# A nanobody against an FeS cluster biogenesis domain-containing protein

The surface covered by this nanobody has two parts. One is a stretch of β-strands that presents hydrophobic side chains, a lysine and accessible backbone. The other is helical and carries several acidic side chains, along with an isoleucine and a tryptophan. Both belong to the target, an FeS cluster biogenesis domain-containing protein from Bacillales. All structures and outcomes described here were predicted by computer, and none has been tested experimentally.

Target sequence: MNSETYIDFIFARKAADSGFSQEIDSLLAELFPSKRISWYLDEKVSEGADVVIAEIKGMSPFQNEDEAIEFIEQRAGDTFWEYLQGYKIFIYPNKRGCGSCGTH

Starting nanobody sequence: EVQLVESGGGVVQPGGSLRLSCAASGFIFGYSGMSWVRQAPGKGPEWVSSINANGSNKLYADSVKGRFTISRDNSKNTLYLQMNSLRPEDTALYYCAKEGLRNRTLEYSSQGTLVTVSS

Backbone model:
């Protein structure tokens, strides 16, 4: 099953030496080994913090937001969670099933 | 430090309406799920409604479906609960809660806003 998948993460740490984007890239490569998922990283400095905004997109087997969250919880290590400040998840599953039948 | 401040509670008659607000700070509001939880006198906490970060998924307890509407304004860091057709059993202290990122546990304020529905 294939779902059009969009995930935004915001990561932050106390401002330090360079390399935050490279560290985040490595964390995401470990989290998402599939070649069907890619990301763009936008690094910023804000009030003494290093901030990286990650825009992830691709195709996944996730049928809804809950499945994506469960996957991340099973695979991500402590450093990922230490840095993570928030996420948005959009899953657009194959319409042959009732993937879009949820209530608002 | 996560801070959640509820307002908009009050005393209303059955059938009335109230709109609760929750001002949030200390986290990136637009990237966190949010919930309303209520606690009636002498009872444990009861989940009322949840909304995901982008507002695309809204969930309601059966007891409030069709009467309550959850919404959020990410530009104002504010969560709302529109409560219509209020009943005496809706009387409770209402809390907003931030959904935790890891394990999705709920983080509550200690204050809440009191809603009393009585004749």
């Amino acid at each position: 099953m294939n779902s059009e998948t969009y995930i935004d993460f915001i990561f932050a740490r106390k401002a330090a030496d360079s390399g935050f984007s490279q560290e985040i890239d490595s964390l995401l490569a470990e989290l998402f080994p599939s070649k069907r998922i890619s990301w763009y990283l936008d690094e910023k400095v804000s009030e003494g913090a290093d901030v990286v905004i990650a825009e992830i997109k691709g195709m996944s087997p996730f049928q809804n937001e809950d499945e994506a969250i469960e996957f991340i919880e099973q695979r991500a290590g402590d450093t990922f969670w230490e840095y993570l400040q928030g996420y948005k998840i959009f899953i657009y599953p194959n319409k042959r099933g009732c993937g879009s039948c949820g209530t608002h | 430090e996560v801070q959640l401040v509820e307002s908009g509670g009050g005393v209303v008659q059955p059938g009335g309406s109230l709109r609760l607000s929750c001002a949030a700070s200390g986290f990136i509001f637009g990237y966190s799920g949010m919930s309303w939880v209520r606690q009636a006198p002498g009872k444990g906490p009861e989940w009322v409604s949840s909304i995901n970060a982008n507002g695309s998924n809204k969930l309601y307890a059966d007891s409030v479906k069709g009467r309550f509407t959850i919404s959020r304004d990410n530009s104002k860091n504010t969560l709302y609960l529109q409560m219509n057709s209020l009943r005496p059993e809706d009387t409770a202290l209402y809390y907003c809660a931030k959904e935790g990122l890891r394990n999705r546990t709920l983080e509550y304020s200690s204050q809440g806003t009191l809603v009393t529905v009585s004749s």

Residues are numbered sequentially along each chain, without an antibody numbering scheme. In the starting complex, binder residues I28, Y31, N54 and L101 lay against target D8, I10 and the stretch from L84 to F90. Binder residues N52, R102, N103 and R104 met the helical part, at target E65, D66, I69, E73, D78 and W81. Each step made one change to the best design so far.

Step 1. R102→Y replaced a binder arginine that formed a salt bridge with target D78 and rested against W81. Carrying this change, the modelled complex appeared far less stable than the starting one, and R102 was kept. No reliable pose emerged. Tyrosine could in principle lie against a tryptophan, but it has no positive charge to offer an aspartate, which probably mattered here.

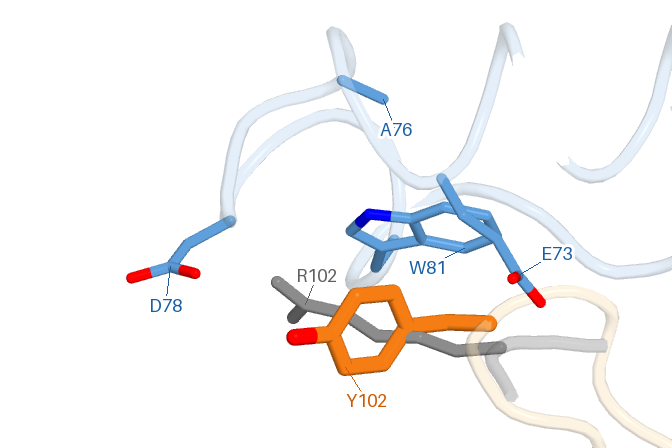
R102→Y with target E73, A76, D78 and W81; in the close-ups the old side chain is gray, the new one orange and the target residues blue. The close-ups each come from a single predicted structure, whose polar contacts are dashed; a bond that most other predictions lack is treated as absent in the text.

Step 2. Y31→Q changed a binder tyrosine that touched target D8, I10, G86, Y87 and K88 and shared a backbone-to-backbone hydrogen bond with Y87. Predicted binding went down sharply, so the tyrosine stayed. The variant could not be placed on the target with confidence. A flexible, polar glutamine was presumably a poor substitute for a broad ring lying across the strands.

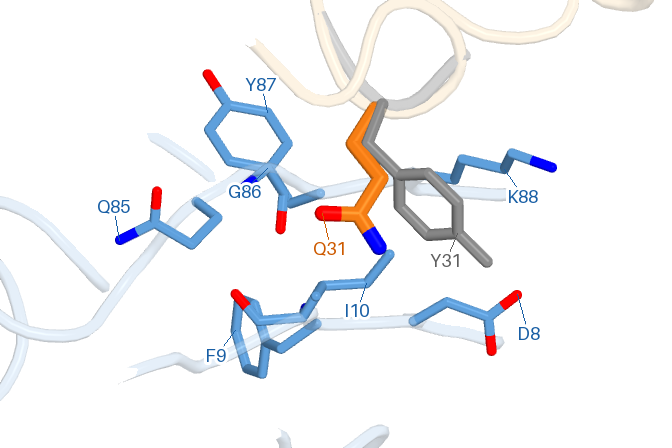
Y31→Q, overlaid on the earlier design's pose, with target D8, I10, G86, Y87 and K88.

Step 3. L101→P replaced a binder leucine that lay along target L84, Q85, G86 and Y87. The effect was to improve predicted binding, and P101 was carried forward. Proline touched only L84 and Y87, and contacts shifted elsewhere: binder N52 settled against target E65, binder N54 gained a hydrogen bond to the backbone of target I89, and binder R104 lost its salt bridge to target E73. Because proline restricts the backbone, it may have held the loop in a shape that suited the site.

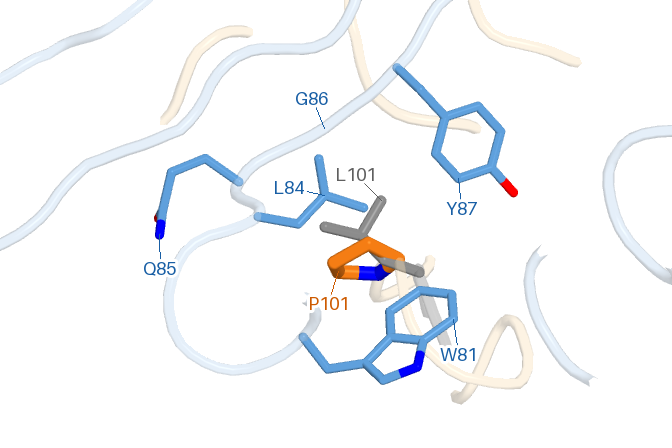
L101→P with target W81, L84, Q85, G86 and Y87.

Step 4. Y31→F removed just the hydroxyl from the binder ring that covered target D8, I10 and G86 to K88. The change was predicted to be highly detrimental to binding and was set aside. With no dependable pose, the contacts offered no explanation. The hydroxyl may have helped in this version of the binder, although the only hydrogen bond seen at this position came from the backbone.

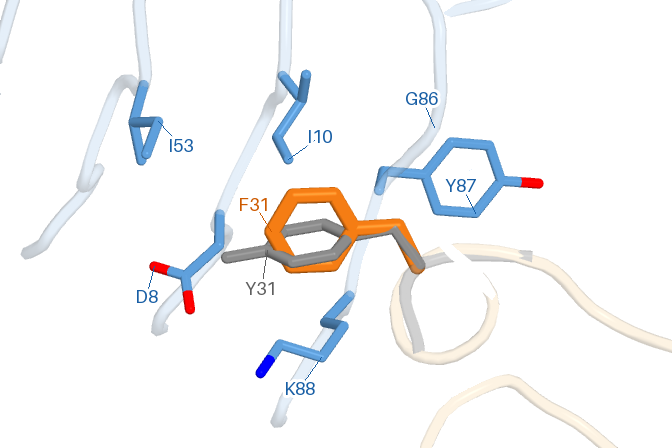
Y31→F, overlaid on the earlier design's pose, with target D8, I10, I53 and G86 to K88.

Step 5. G30→D added a side chain where a binder glycine had only grazed target K88. Computed binding strength seemed higher than for the best design so far, and D30 joined P101. The aspartate lay against K88 and formed a salt bridge with it, while the hydrogen bond from binder N54 to target I89 disappeared. Pairing the lysine with an opposite charge probably outweighed that loss.

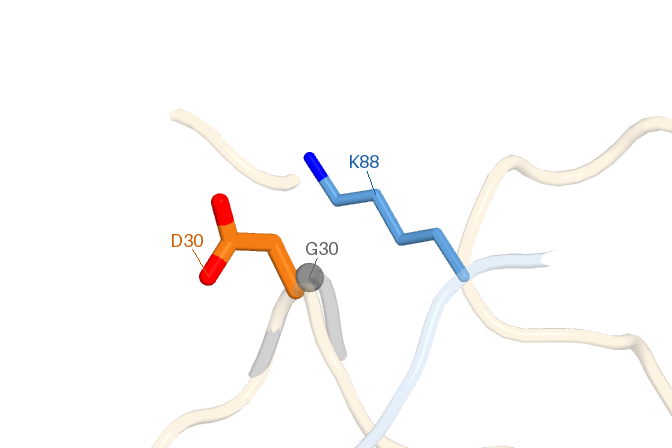
G30→D with target K88.

Step 6. R104→Y replaced a binder arginine that paired with target D66 and leaned on I69. Of the two designs, the better predicted binder by far was the one with arginine, which was retained. The variant had no well-defined placement. A tyrosine ring might cover an isoleucine, but it cannot form a salt bridge, and the lost pairing with D66 was the likely cause.

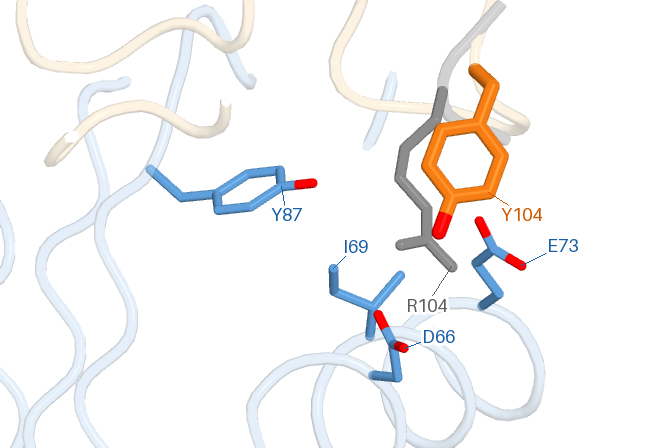
R104→Y with target D66, I69, E73 and Y87.

Step 7. Y31→W enlarged the binder ring that rested on target D8, I10 and G86 to K88. With tryptophan, the modelled complex appeared less stable than the best design so far, and Y31 remained. The new residue kept those contacts and the backbone hydrogen bond, and also reached target F9 and I53. Binder D30, however, lost its packing and salt bridge with target K88. The larger ring seems to have gained surface at the expense of a more useful neighbouring interaction.

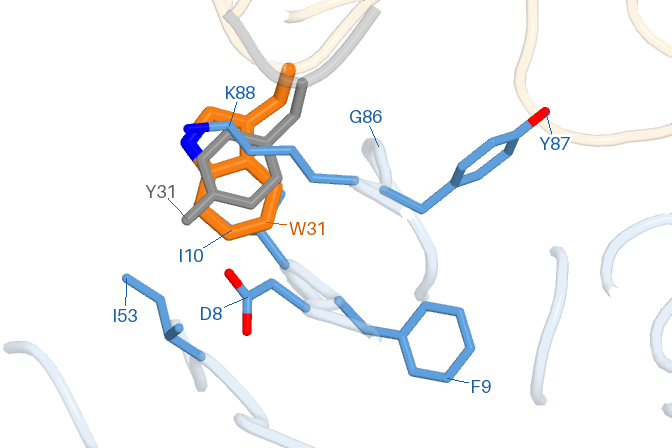
Y31→W with target D8, F9, I10, I53 and G86 to K88.

Step 8. D30→R reversed the charge of the binder residue paired with target K88. Predicted binding fell steeply, and D30 was kept. No trustworthy arrangement of the complex was found. Arginine would both remove the salt bridge and put a bulky positive group beside the lysine, so repulsion plausibly added to the loss.

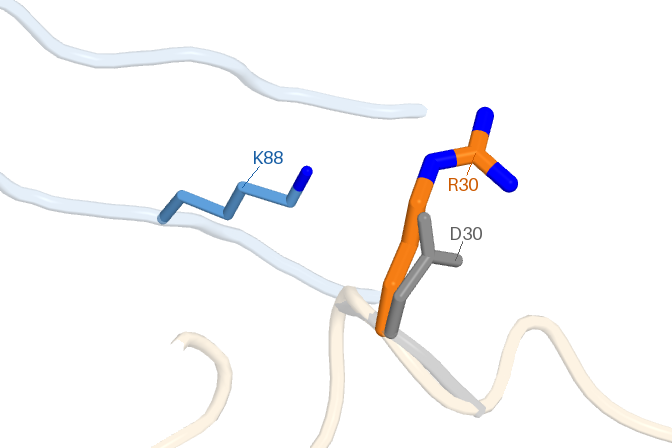
D30→R, overlaid on the earlier design's pose, with target K88.

Step 9. R102→S shortened the binder side chain that reached target D78 and W81. This greatly reduced predicted binding, and the change was dropped. The variant's position on the target was uncertain. Serine, being small and neutral, could probably replace neither the charge facing D78 nor the surface against W81.

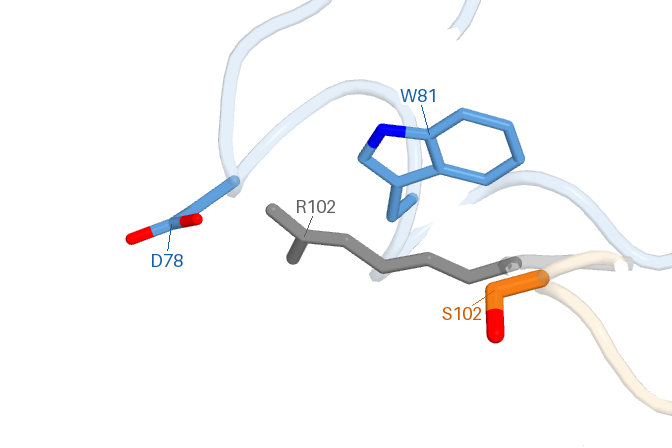
R102→S with target D78 and W81.

Step 10. R102→Y was tried again, now in a binder carrying P101 and D30, where the arginine still engaged target D78 and W81. It was predicted to be strongly detrimental to binding, and R102 stayed. Once more there was no reliable pose. The gains made elsewhere had apparently not relieved the need for arginine at this position.

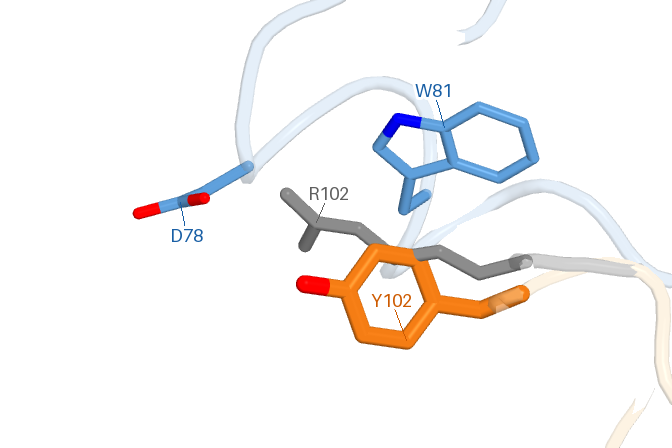
R102→Y with target D78 and W81.

Step 11. N103→V changed a binder residue whose backbone formed a hydrogen bond to target E73. Expected binding strength was far lower than for the best design so far, which kept its asparagine. The variant could not be positioned with any certainty. A backbone bond needs no particular side chain, but valine branches close to the main chain and may have disfavoured the loop shape that presented it.

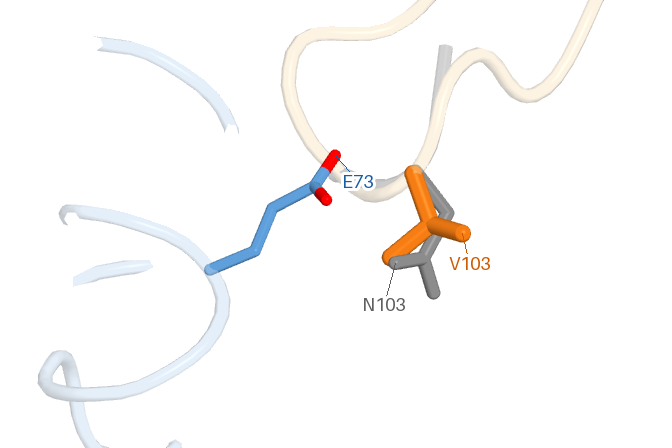
N103→V with target E73.

Step 12. R104→S cut back the binder arginine that met target D66 and I69. Between this variant and the best design so far, the latter was much the better predicted binder and was retained. Serine made no persistent contact with the target, although binder N54 regained its hydrogen bond to the backbone of target I89. Together with step 6, this suggested that position 104 needed both reach and positive charge.

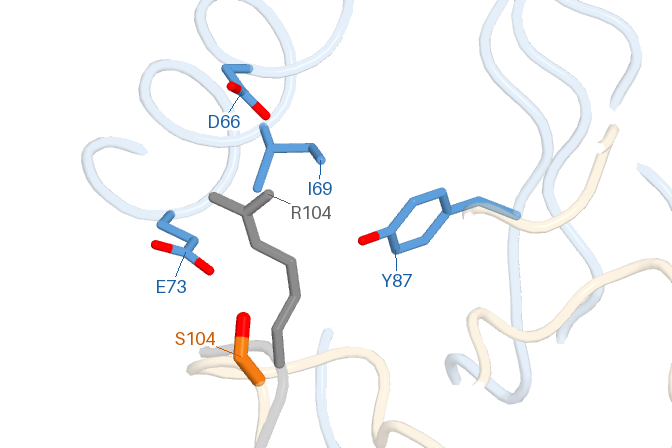
R104→S with target D66, I69, E73 and Y87.

Step 13. Y31→H put a smaller, more polar ring in place of the binder tyrosine over target D8, I10 and G86 to K88. The modelled complex appeared much less stable with histidine, and the change was discarded. No convincing pose was obtained. Aromatic character alone seemed insufficient, perhaps because histidine offers less hydrophobic surface to the strands.

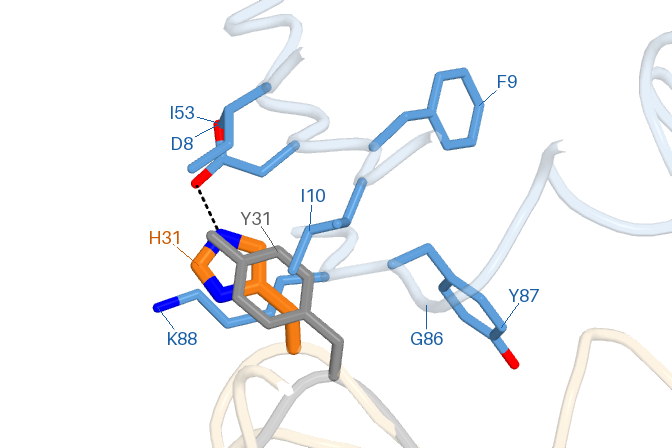
Y31→H with target D8, F9, I10, I53 and G86 to K88.

Step 14. Y31→S removed the binder ring from the same patch, around target I10 and Y87, leaving a short side chain with a hydroxyl. Computed binding dropped a long way, and Y31 was again retained. The geometry of the complex was left unresolved. As with glutamine, the likely cost was the loss of broad packing against the strands.

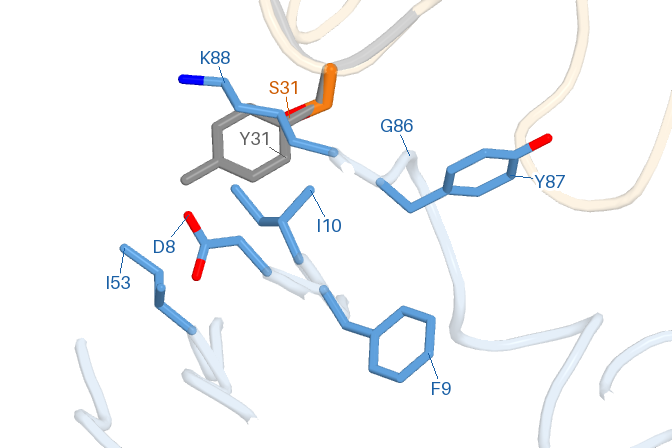
Y31→S, overlaid on the earlier design's pose, with target D8, I10 and G86 to K88.

Step 15. I28→F replaced a binder isoleucine that by this stage touched only target I10. The change improved predicted binding, and F28 was carried forward with D30 and P101. Phenylalanine lay against both I10 and Q85 of the target, restoring a contact that isoleucine had made in the starting complex. Its longer, flatter side chain probably spanned this patch more fully.

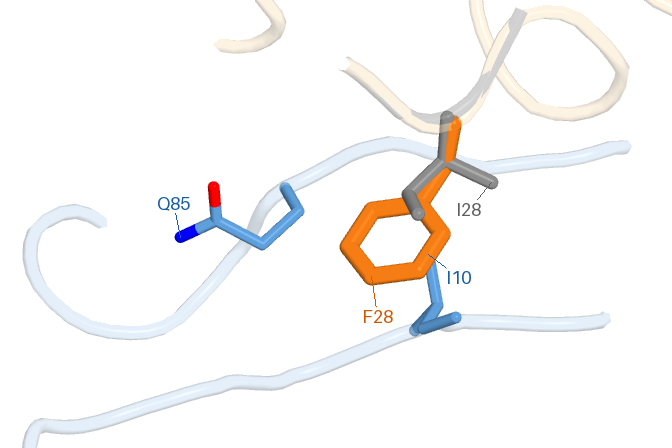
I28→F with target I10 and Q85.

Step 16. G55→E introduced an acid at a binder glycine that had no lasting contact with the target. Predicted binding stayed about where it was, and the glycine was kept. Glutamate found no regular partner either, which was consistent with a position outside the interface.

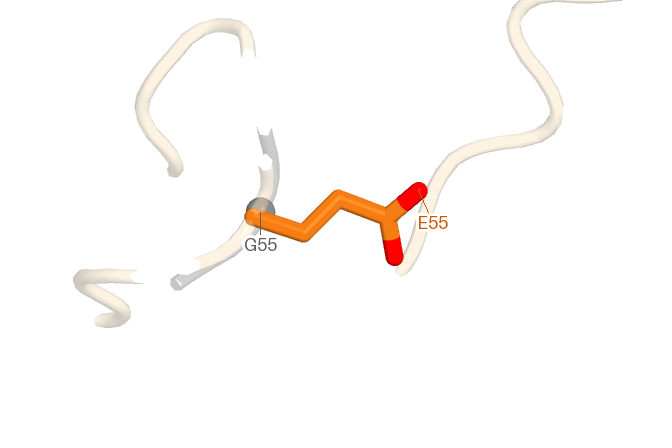
G55→E, with no target residue near enough to be drawn.

Step 17. Y31→F was repeated, now with F28 and D30 nearby and the binder tyrosine still on target D8, I10 and G86 to K88. This time it was predicted to be roughly neutral for binding, and Y31 stayed. Phenylalanine preserved all those contacts, including the backbone hydrogen bond with Y87. The contrast with step 4 suggested that the neighbouring changes had secured this loop enough to make the hydroxyl dispensable.

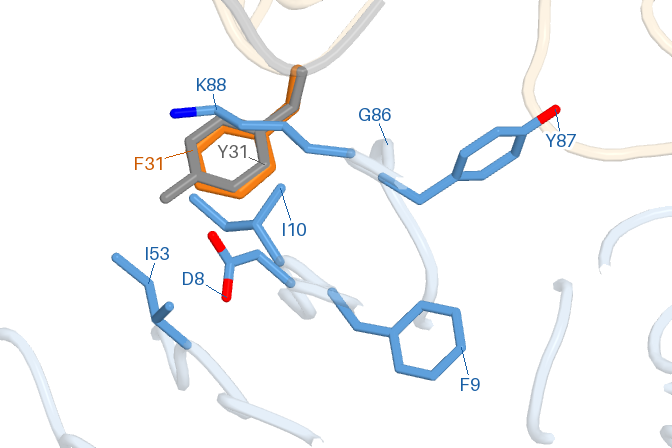
Y31→F with target D8, F9, I10, I53 and G86 to K88.

Step 18. N103→K replaced the binder asparagine whose backbone bonded to target E73. Modelled binding strength seemed about level with the best design so far, and the change was not adopted. Lysine kept the backbone hydrogen bond and added no salt bridge. Unlike valine, it is unbranched near the main chain, which may have let the loop keep its shape.

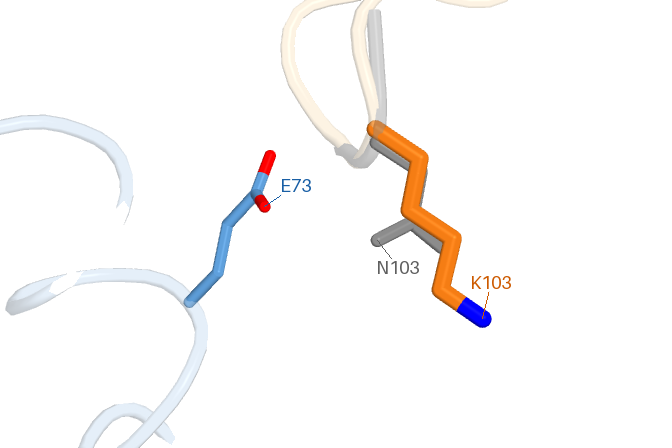
N103→K with target E73.

Step 19. K98→Y changed a binder lysine that made no consistent contact with the target. Of the two designs, the better predicted binder was the one with lysine, so K98 remained. Tyrosine made no consistent contact either, leaving the result unexplained by the interface. An indirect effect on the adjoining binder loop was possible.

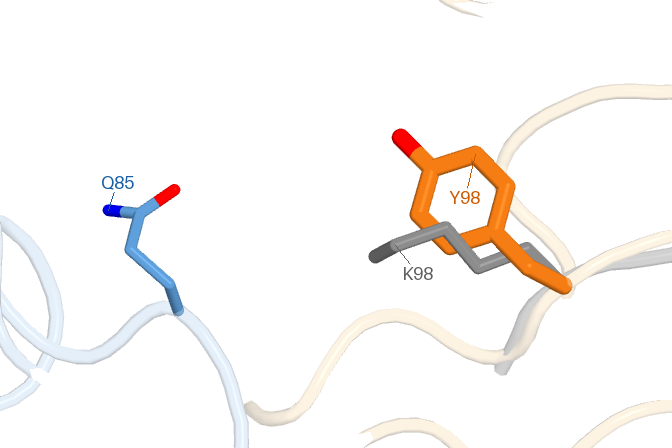
K98→Y with target Q85.

The best design overall was the one from step 15, carrying I28→F, G30→D and L101→P. Its predicted binding was far better than that of the starting nanobody, and its interface was modelled with confidence.

Final nanobody sequence: EVQLVESGGGVVQPGGSLRLSCAASGFFFDYSGMSWVRQAPGKGPEWVSSINANGSNKLYADSVKGRFTISRDNSKNTLYLQMNSLRPEDTALYYCAKEGPRNRTLEYSSQGTLVTVSS

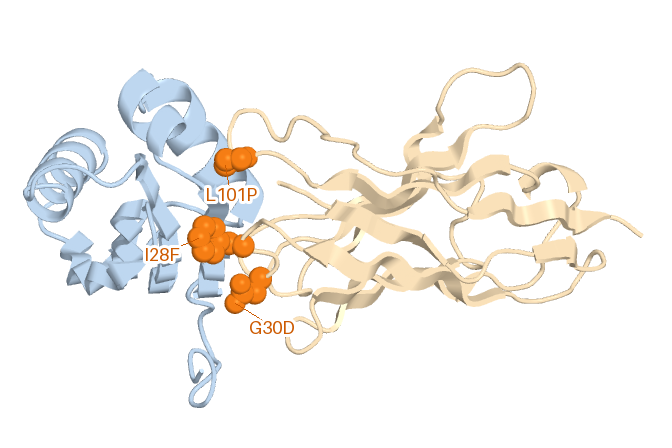
The whole final complex, with the target in pale blue, the binder in pale orange and the side chains from I28→F, G30→D and L101→P as orange spheres.

On the target's strands, the predictions favoured a six-membered aromatic ring at binder position 31, lying across target D8, I10 and G86 to K88 while the backbone paired with Y87. Tyrosine was the dependable choice, and phenylalanine matched it only once F28 and D30 were present. Tryptophan fared worse, and glutamine, histidine and serine far worse. Beside that ring, the preferred binder residues were phenylalanine at 28, against target I10 and Q85, and aspartate at 30, opposite target K88, where arginine was strongly disfavoured.

On the acidic helices, the predictions favoured binder arginines at 102, for target D78 and W81, and at 104, for target D66 and I69. Neither tyrosine nor serine could stand in at either position. In the same binder loop, proline was preferred to leucine at 101, and position 103 accepted asparagine or lysine but not β-branched valine. Binder N52 and N54 completed the final interface at target E65, I89 and F90, but were never varied. Outside the contacts, binder position 55 tolerated glutamate, while 98 was better left as lysine. Overall, the predictions favoured a binder that laid well-fitted rings on the strands and met target K88, D78 and D66 with opposite charges.